Target, a SnoaL-like domain-containing protein from Fusarium: MASSQTNDVKSAIEATVKGYLTSFIDARVQNNPSLVNRNVTSDCARSLLPSTLGGGFTMTNDQYLHVFTEGLKVGGMHKNTICDLIIDAEARKAAVTTVAELVFNNGEELKLDFSWFLHFNEDGDKICKIVEFVDSDTFKGVKGREAELSGEAQKDA

Starting minibinder: SETMKKLRSLVKFARIVMKETDDLEVRLETLRQYFHFLFGDEVFNAFSDEELEAFFKAVLEYVRENQ

All structures and binding effects described here are computed predictions, not measurements.

## Variant 1

Problem: What happens when the starting binder takes p.Glu20Phe in helix 1 and p.Tyr34Met in helix 2?

Solution: The variant ranks far lower and cannot be placed reliably on the target. In the parent, the best design so far, Glu20 hydrogen-bonds to target Thr60 and Gln63, while Tyr34 lies against target Phe57, His66 and Val67 and hydrogen-bonds to the histidine. Phenylalanine lacks the polar end of glutamate, and methionine lacks the ring of tyrosine, so either could be responsible.

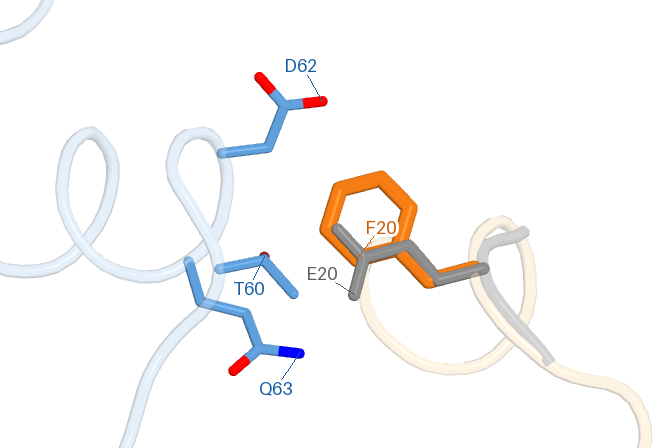
Binder p.Glu20Phe overlaid on the parent's pose, with the old side chain gray, the new one orange, and target Thr60, Asp62 and Gln63 blue. Dashes in these pictures mark polar contacts in a single prediction; a bond that most other predictions lack is treated as absent in the text.

## Variant 2

Problem: How does the binder fare with p.Glu20Met and, in helix 2, p.His36Gln?

Solution: The predicted effect is strongly negative, with no dependable binding geometry. Methionine is about as long as glutamate but is poorly suited to hydrogen-bonding with target Thr60 and Gln63. Glutamine replaces a ring that rests on target Gly54. The two effects cannot be separated, and neither mutation is kept.

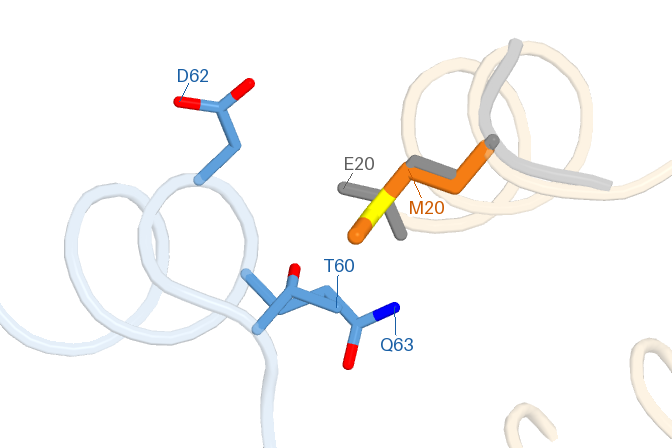
Binder p.Glu20Met overlaid on the parent's pose, beside target Thr60, Asp62 and Gln63.

## Variant 3

Problem: What does p.Ala58Glu do in the binder's helix 4?

Solution: It is computed to be favorable, and the variant becomes the parent. Neither alanine nor glutamate makes steady contact with the target, so the contacts do not explain the gain. An indirect effect of the added negative charge is possible.

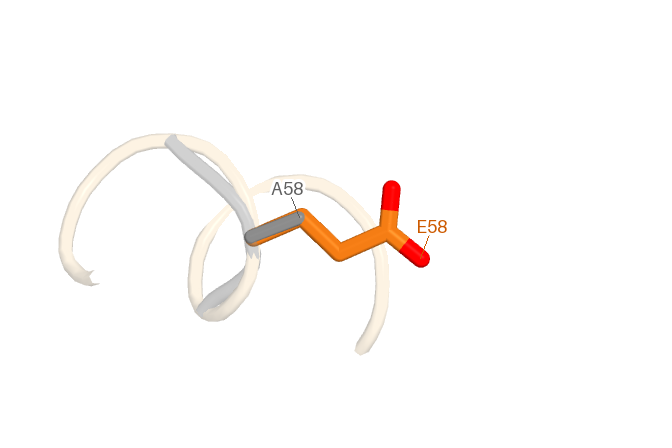
Binder p.Ala58Glu, with no target residue near enough to draw.

## Variant 4

Problem: What follows from p.Phe37Gln in the binder's helix 2 together with p.Asp41Ser in helix 3?

Solution: The pair is predicted to impair binding severely and is dropped. Binder Phe37 sits against target Leu48, Phe57, Val67 and Phe139, a hydrophobic patch of which glutamine retains only Phe57. Binder Asp41 forms a salt bridge with target Lys140, whereas serine hydrogen-bonds to the backbone of target Thr52. Elsewhere, binder Ser9 gains contact with target Glu70, and binder Val17 loses target Gln63. Reduced hydrophobic burial and the missing charge pair may both contribute.

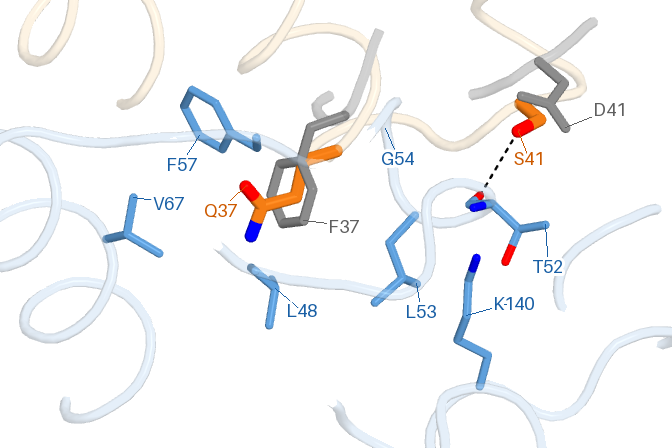
Binder p.Phe37Gln and p.Asp41Ser among target Leu48, Thr52, Phe57, Val67 and Lys140.

## Variant 5

Problem: How do p.Lys5Ser in helix 1 and p.Val63Ala in helix 4 affect the binder?

Solution: The variant ranks higher, and both mutations join p.Ala58Glu in the parent. Binder Lys5 only grazes target Ser150, and serine is just as marginal beside target Gln154. Binder position 63 has no lasting target contact before or after. Binder Ser9 now rests against target Glu70, which might help, although that contact also appears in the unfavorable Variant 4. Neither mutation can be credited individually.

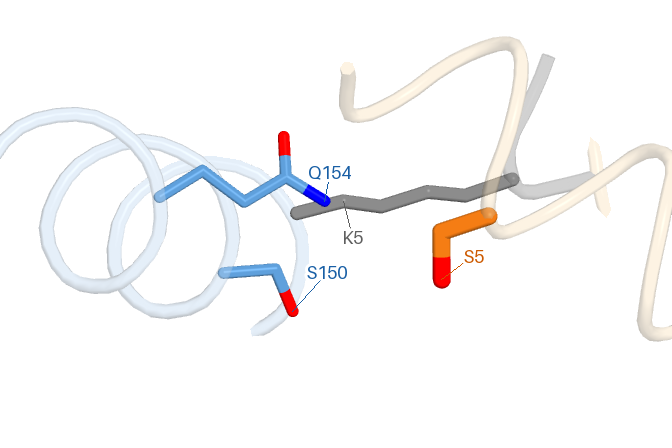
Binder p.Lys5Ser with target Ser150 and Gln154.

## Variant 6

Problem: What is the effect of binder p.Tyr34Met on its own?

Solution: It is predicted to destabilize the complex greatly, leaving the binder's placement uncertain, and the parent stands. Methionine is hydrophobic, but its flexible chain probably cannot replace a flat, hydroxyl-bearing ring against target Phe57, His66 and Val67. This mutation alone could therefore account for the result of Variant 1.

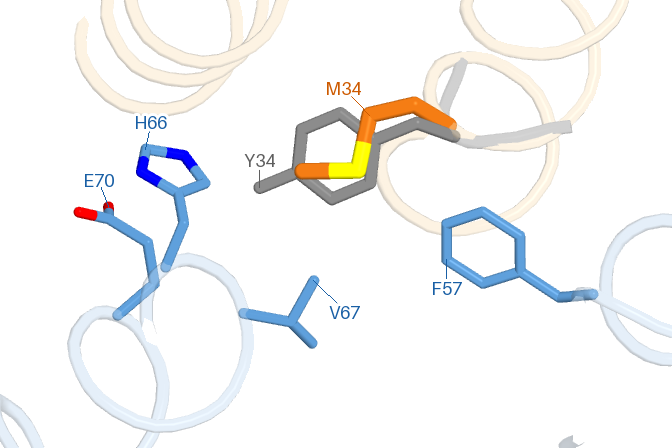
Binder p.Tyr34Met superimposed on the parent's pose, near target Phe57, His66, Val67 and Glu70.

## Variant 7

Problem: What if neighbors in the binder's helix 2 change together, through p.Gln33Gly and p.Tyr34Val?

Solution: The combination is computed to be highly unfavorable, yields no trustworthy pose and is discarded. Glycine removes the side chain that meets target Phe57, and valine is probably too short to cover target Phe57, His66 and Val67 as tyrosine does. Both new residues also tend to suit helices poorly, so the binder's fold may suffer too.

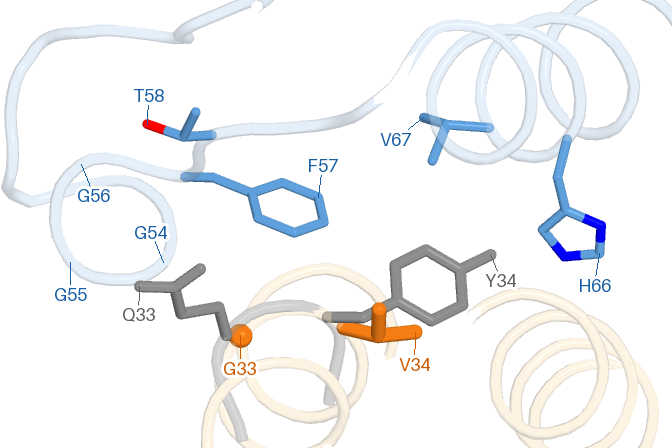
Binder p.Tyr34Val and p.Gln33Gly overlaid on the parent's pose, with target Gly54 through Thr58, His66 and Val67.

## Variant 8

Problem: Where does a binder carrying p.Glu20Ile and p.Phe37Leu rank?

Solution: It ranks far lower than the parent, which is retained, and its docking is unresolved. The isoleucine side chain cannot hydrogen-bond to target Thr60 or Gln63. Leucine remains hydrophobic but is smaller than binder Phe37, which in this parent touches target Lys143 as well as the hydrophobic patch. The cost of leucine alone is unknown.

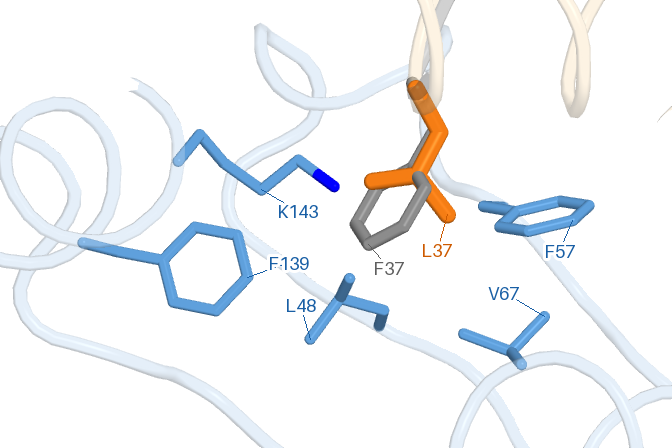
Binder p.Phe37Leu superimposed on the parent's pose, among target Leu48, Phe57, Val67, Phe139 and Lys143.

## Variant 9

Problem: What does binder p.Phe37Gln do as a single mutation?

Solution: Its predicted effect is sharply negative, with no convincing bound arrangement, and it is not kept. Binder Asp41 is unchanged this time, so replacing the ring is enough to cause a large drop. A polar amide is presumably a poor partner for the nonpolar side chains of target Leu48, Phe57, Val67 and Phe139.

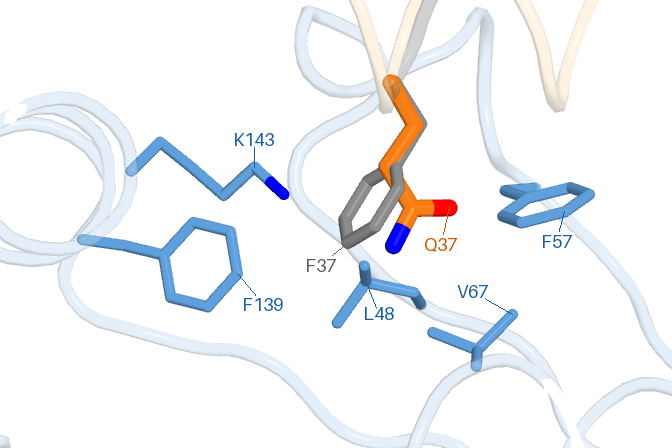
Binder p.Phe37Gln overlaid on the parent's pose, facing target Leu48, Phe57, Val67, Phe139 and Lys143.

## Variant 10

Problem: How does the binder respond to p.Gln33Met with p.Phe37Ile?

Solution: Together they are predicted to impair binding greatly, so the parent remains. Binder Met33 keeps the contact with target Phe57 and adds target Met59. Binder Ile37, however, leaves the hydrophobic patch and touches only target Lys143, while binder His36 loses target Gly54. This suggests that position 37 needs reach and shape as well as hydrophobicity, though the methionine may share the blame.

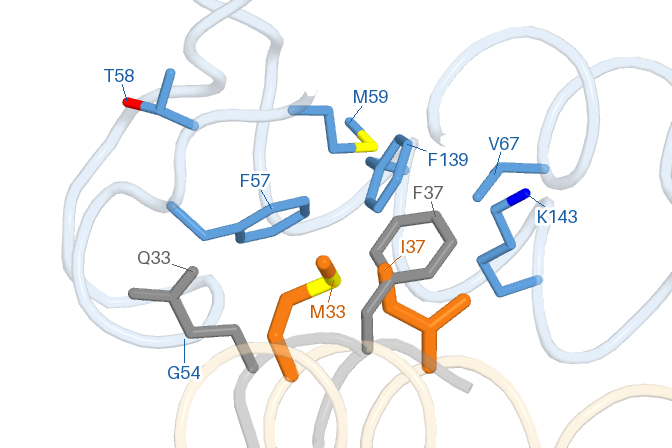
Binder p.Phe37Ile and p.Gln33Met with target Gly54, Phe57, Met59, Val67, Phe139 and Lys143.

## Variant 11

Problem: What comes of combining p.Ile16Met in the binder's helix 1 with p.Phe37Arg?

Solution: The result is computed to be very unfavorable, without a reliable pose, and both mutations are dropped. Binder Ile16 fits against target Asp62, Gln63 and His66, where a more flexible methionine may sit less snugly. Arginine would bring a charge to the hydrophobic patch, close to the likewise positive target Lys143. Either change could be costly.

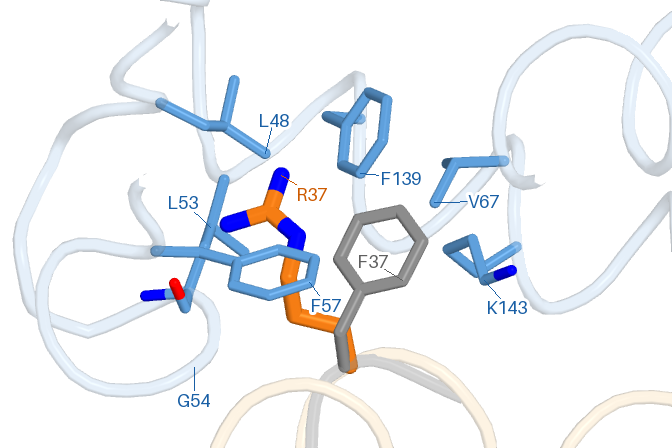
Binder p.Phe37Arg superimposed on the parent's pose, near target Leu48, Phe57, Val67, Phe139 and Lys143.

## Variant 12

Problem: What is predicted for binder p.Glu20Gln plus p.Tyr34Ile?

Solution: The variant ranks much lower, has no well-defined placement and is set aside. Glutamine could in principle preserve the hydrogen bonds to target Thr60 and Gln63 while removing a negative charge near target Asp62. Isoleucine takes away the ring beside target Phe57 and His66, making it the likelier cause given Variant 6, but the glutamine is not tested alone.

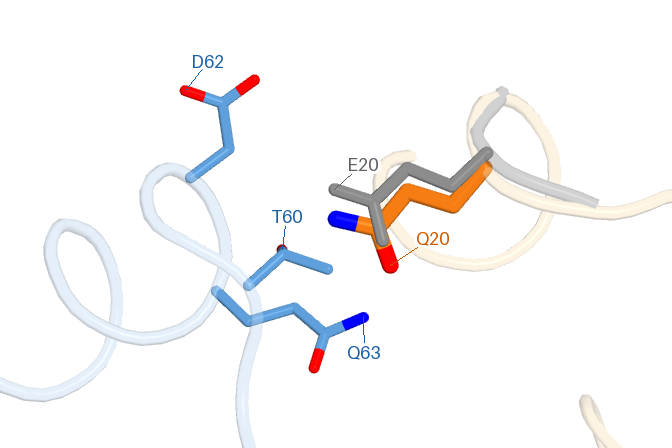
Binder p.Glu20Gln overlaid on the parent's pose, next to target Thr60, Asp62 and Gln63.

## Variant 13

Problem: How does binder p.Tyr34Phe compare with the parent?

Solution: It is predicted to destabilize the complex markedly, so tyrosine stays. The ring still meets target Phe57, His66 and Val67, but the hydrogen bond to His66 disappears, and binder Ser9 loses target Glu70. An aromatic ring is apparently not enough. The hydroxyl seems to matter, whether through hydrogen bonding or through how it seats the ring.

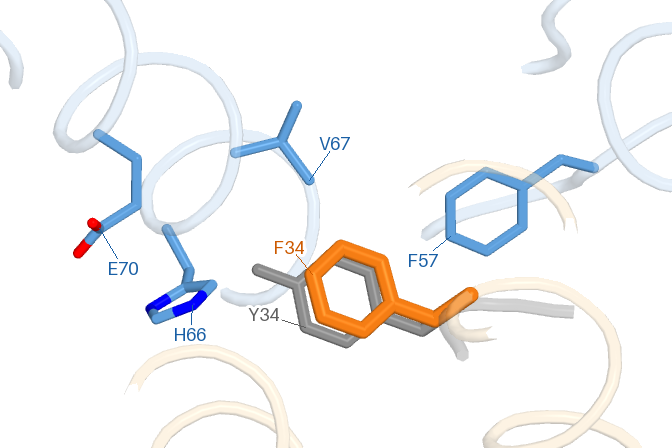
Binder p.Tyr34Phe with target Phe57, His66, Val67 and Glu70.

## Variant 14

Problem: What do p.Thr30Leu and p.His36Tyr do in the binder's helix 2?

Solution: Their predicted effect is heavily negative, the bound geometry is uncertain, and neither is carried forward. Binder Thr30 only brushes target Phe57 and Gln63, while binder His36 lies on the target loop at Gly54. Both replacements are bulkier, so crowding at either site is a plausible but unconfirmed explanation.

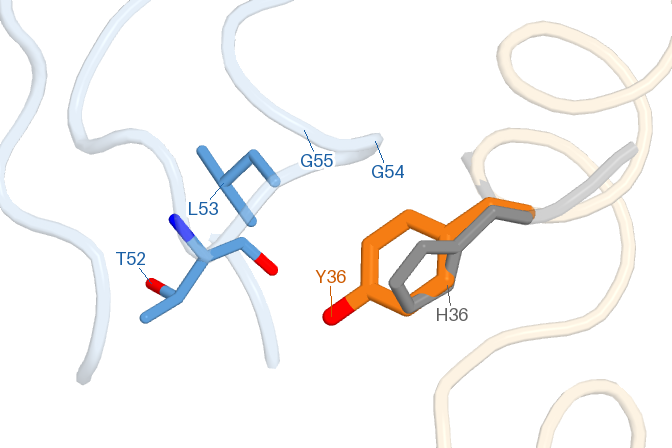
Binder p.His36Tyr superimposed on the parent's pose, beside target Thr52, Leu53, Gly54 and Gly55.

## Variant 15

Problem: What happens with binder p.Glu20Ser alone?

Solution: The mutation is computed to be strongly unfavorable, and glutamate is retained. Serine still hydrogen-bonds to target Gln63, but gives up the bond to target Thr60 and the packing against both. The reach of glutamate appears to outweigh any repulsion from nearby target Asp62.

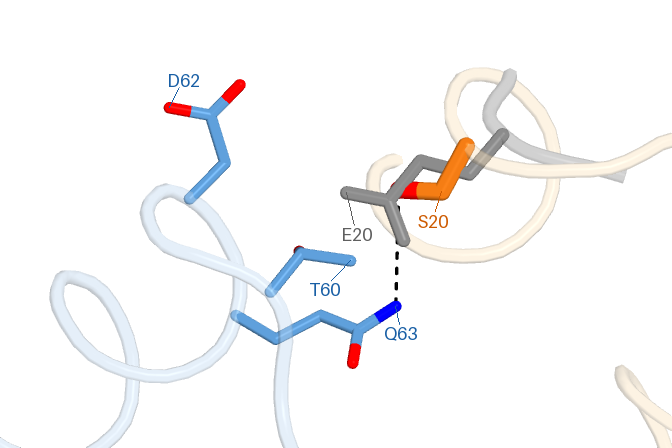
Binder p.Glu20Ser with target Thr60, Asp62 and Gln63.

## Variant 16

Problem: How does the binder fare with p.Thr30Ser?

Solution: The mutation is predicted to improve binding and is kept. Like threonine, serine only skims target Phe57 and Gln63, and the differences arise elsewhere. Binder His36 now lies against target Thr52 and hydrogen-bonds to its backbone. Binder Glu2 leaves target Ala147 and comes near the like charge of target Glu146. Binder Tyr34 loses its hydrogen bond to target His66, so that bond alone may not explain Variant 13. Removing a methyl group perhaps lets helix 2 settle better against the target loop.

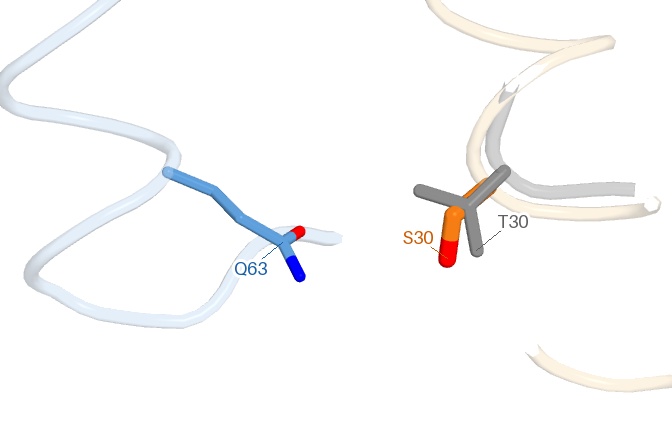
Binder p.Thr30Ser with target Gln63.

## The resulting design

The best design carries p.Lys5Ser, p.Thr30Ser, p.Ala58Glu and p.Val63Ala. It ranks far higher than the starting binder, and its interface is predicted with confidence.

Final sequence: SETMSKLRSLVKFARIVMKETDDLEVRLESLRQYFHFLFGDEVFNAFSDEELEAFFKEVLEYARENQ

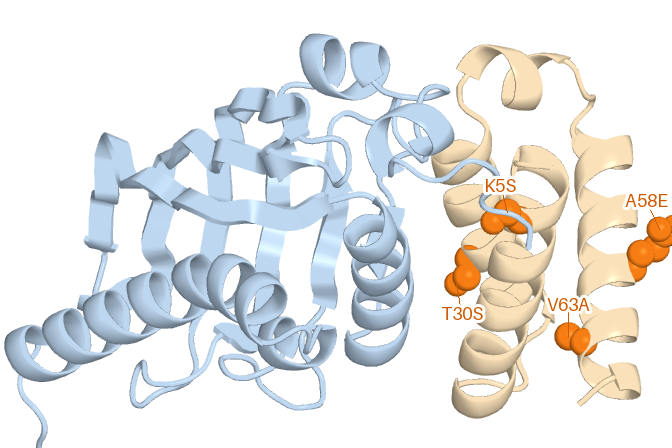
The whole final complex, with the target pale blue, the binder pale orange and the side chains that differ from the start as orange spheres.

## What this target wants from a binder

The predictions favor aromatic side chains on binder helix 2. Phe37 covers target Leu48, Leu53, Phe57, Val67 and Phe139, while Tyr34, preferred over both phenylalanine and methionine, meets target Phe57, His66 and Val67. On binder helix 1, they favor the long, polar Glu20, which reaches target Thr60 and Gln63. Single mutations support each of these choices.

Other modelled contacts look worth preserving, though none is tested in isolation. Binder Phe13, Ile16 and Val17 gather around target Gln63, and binder Ser9 hydrogen-bonds to target His66. Binder Gln33 and His36 offer polar groups to the target backbone, the former at Thr58 and the latter at Thr52 and Gly55. Salt bridges join binder Arg8 to target Asp156 and binder Asp41 to target Lys140.

The predictions disfavor every tested variant that replaces binder Glu20, Tyr34 or Phe37, even conservatively, as well as added bulk at positions 30 and 36 together. They favor leaving that core intact and making modest changes at the rim of the interface or away from it, such as a small serine at binder position 30.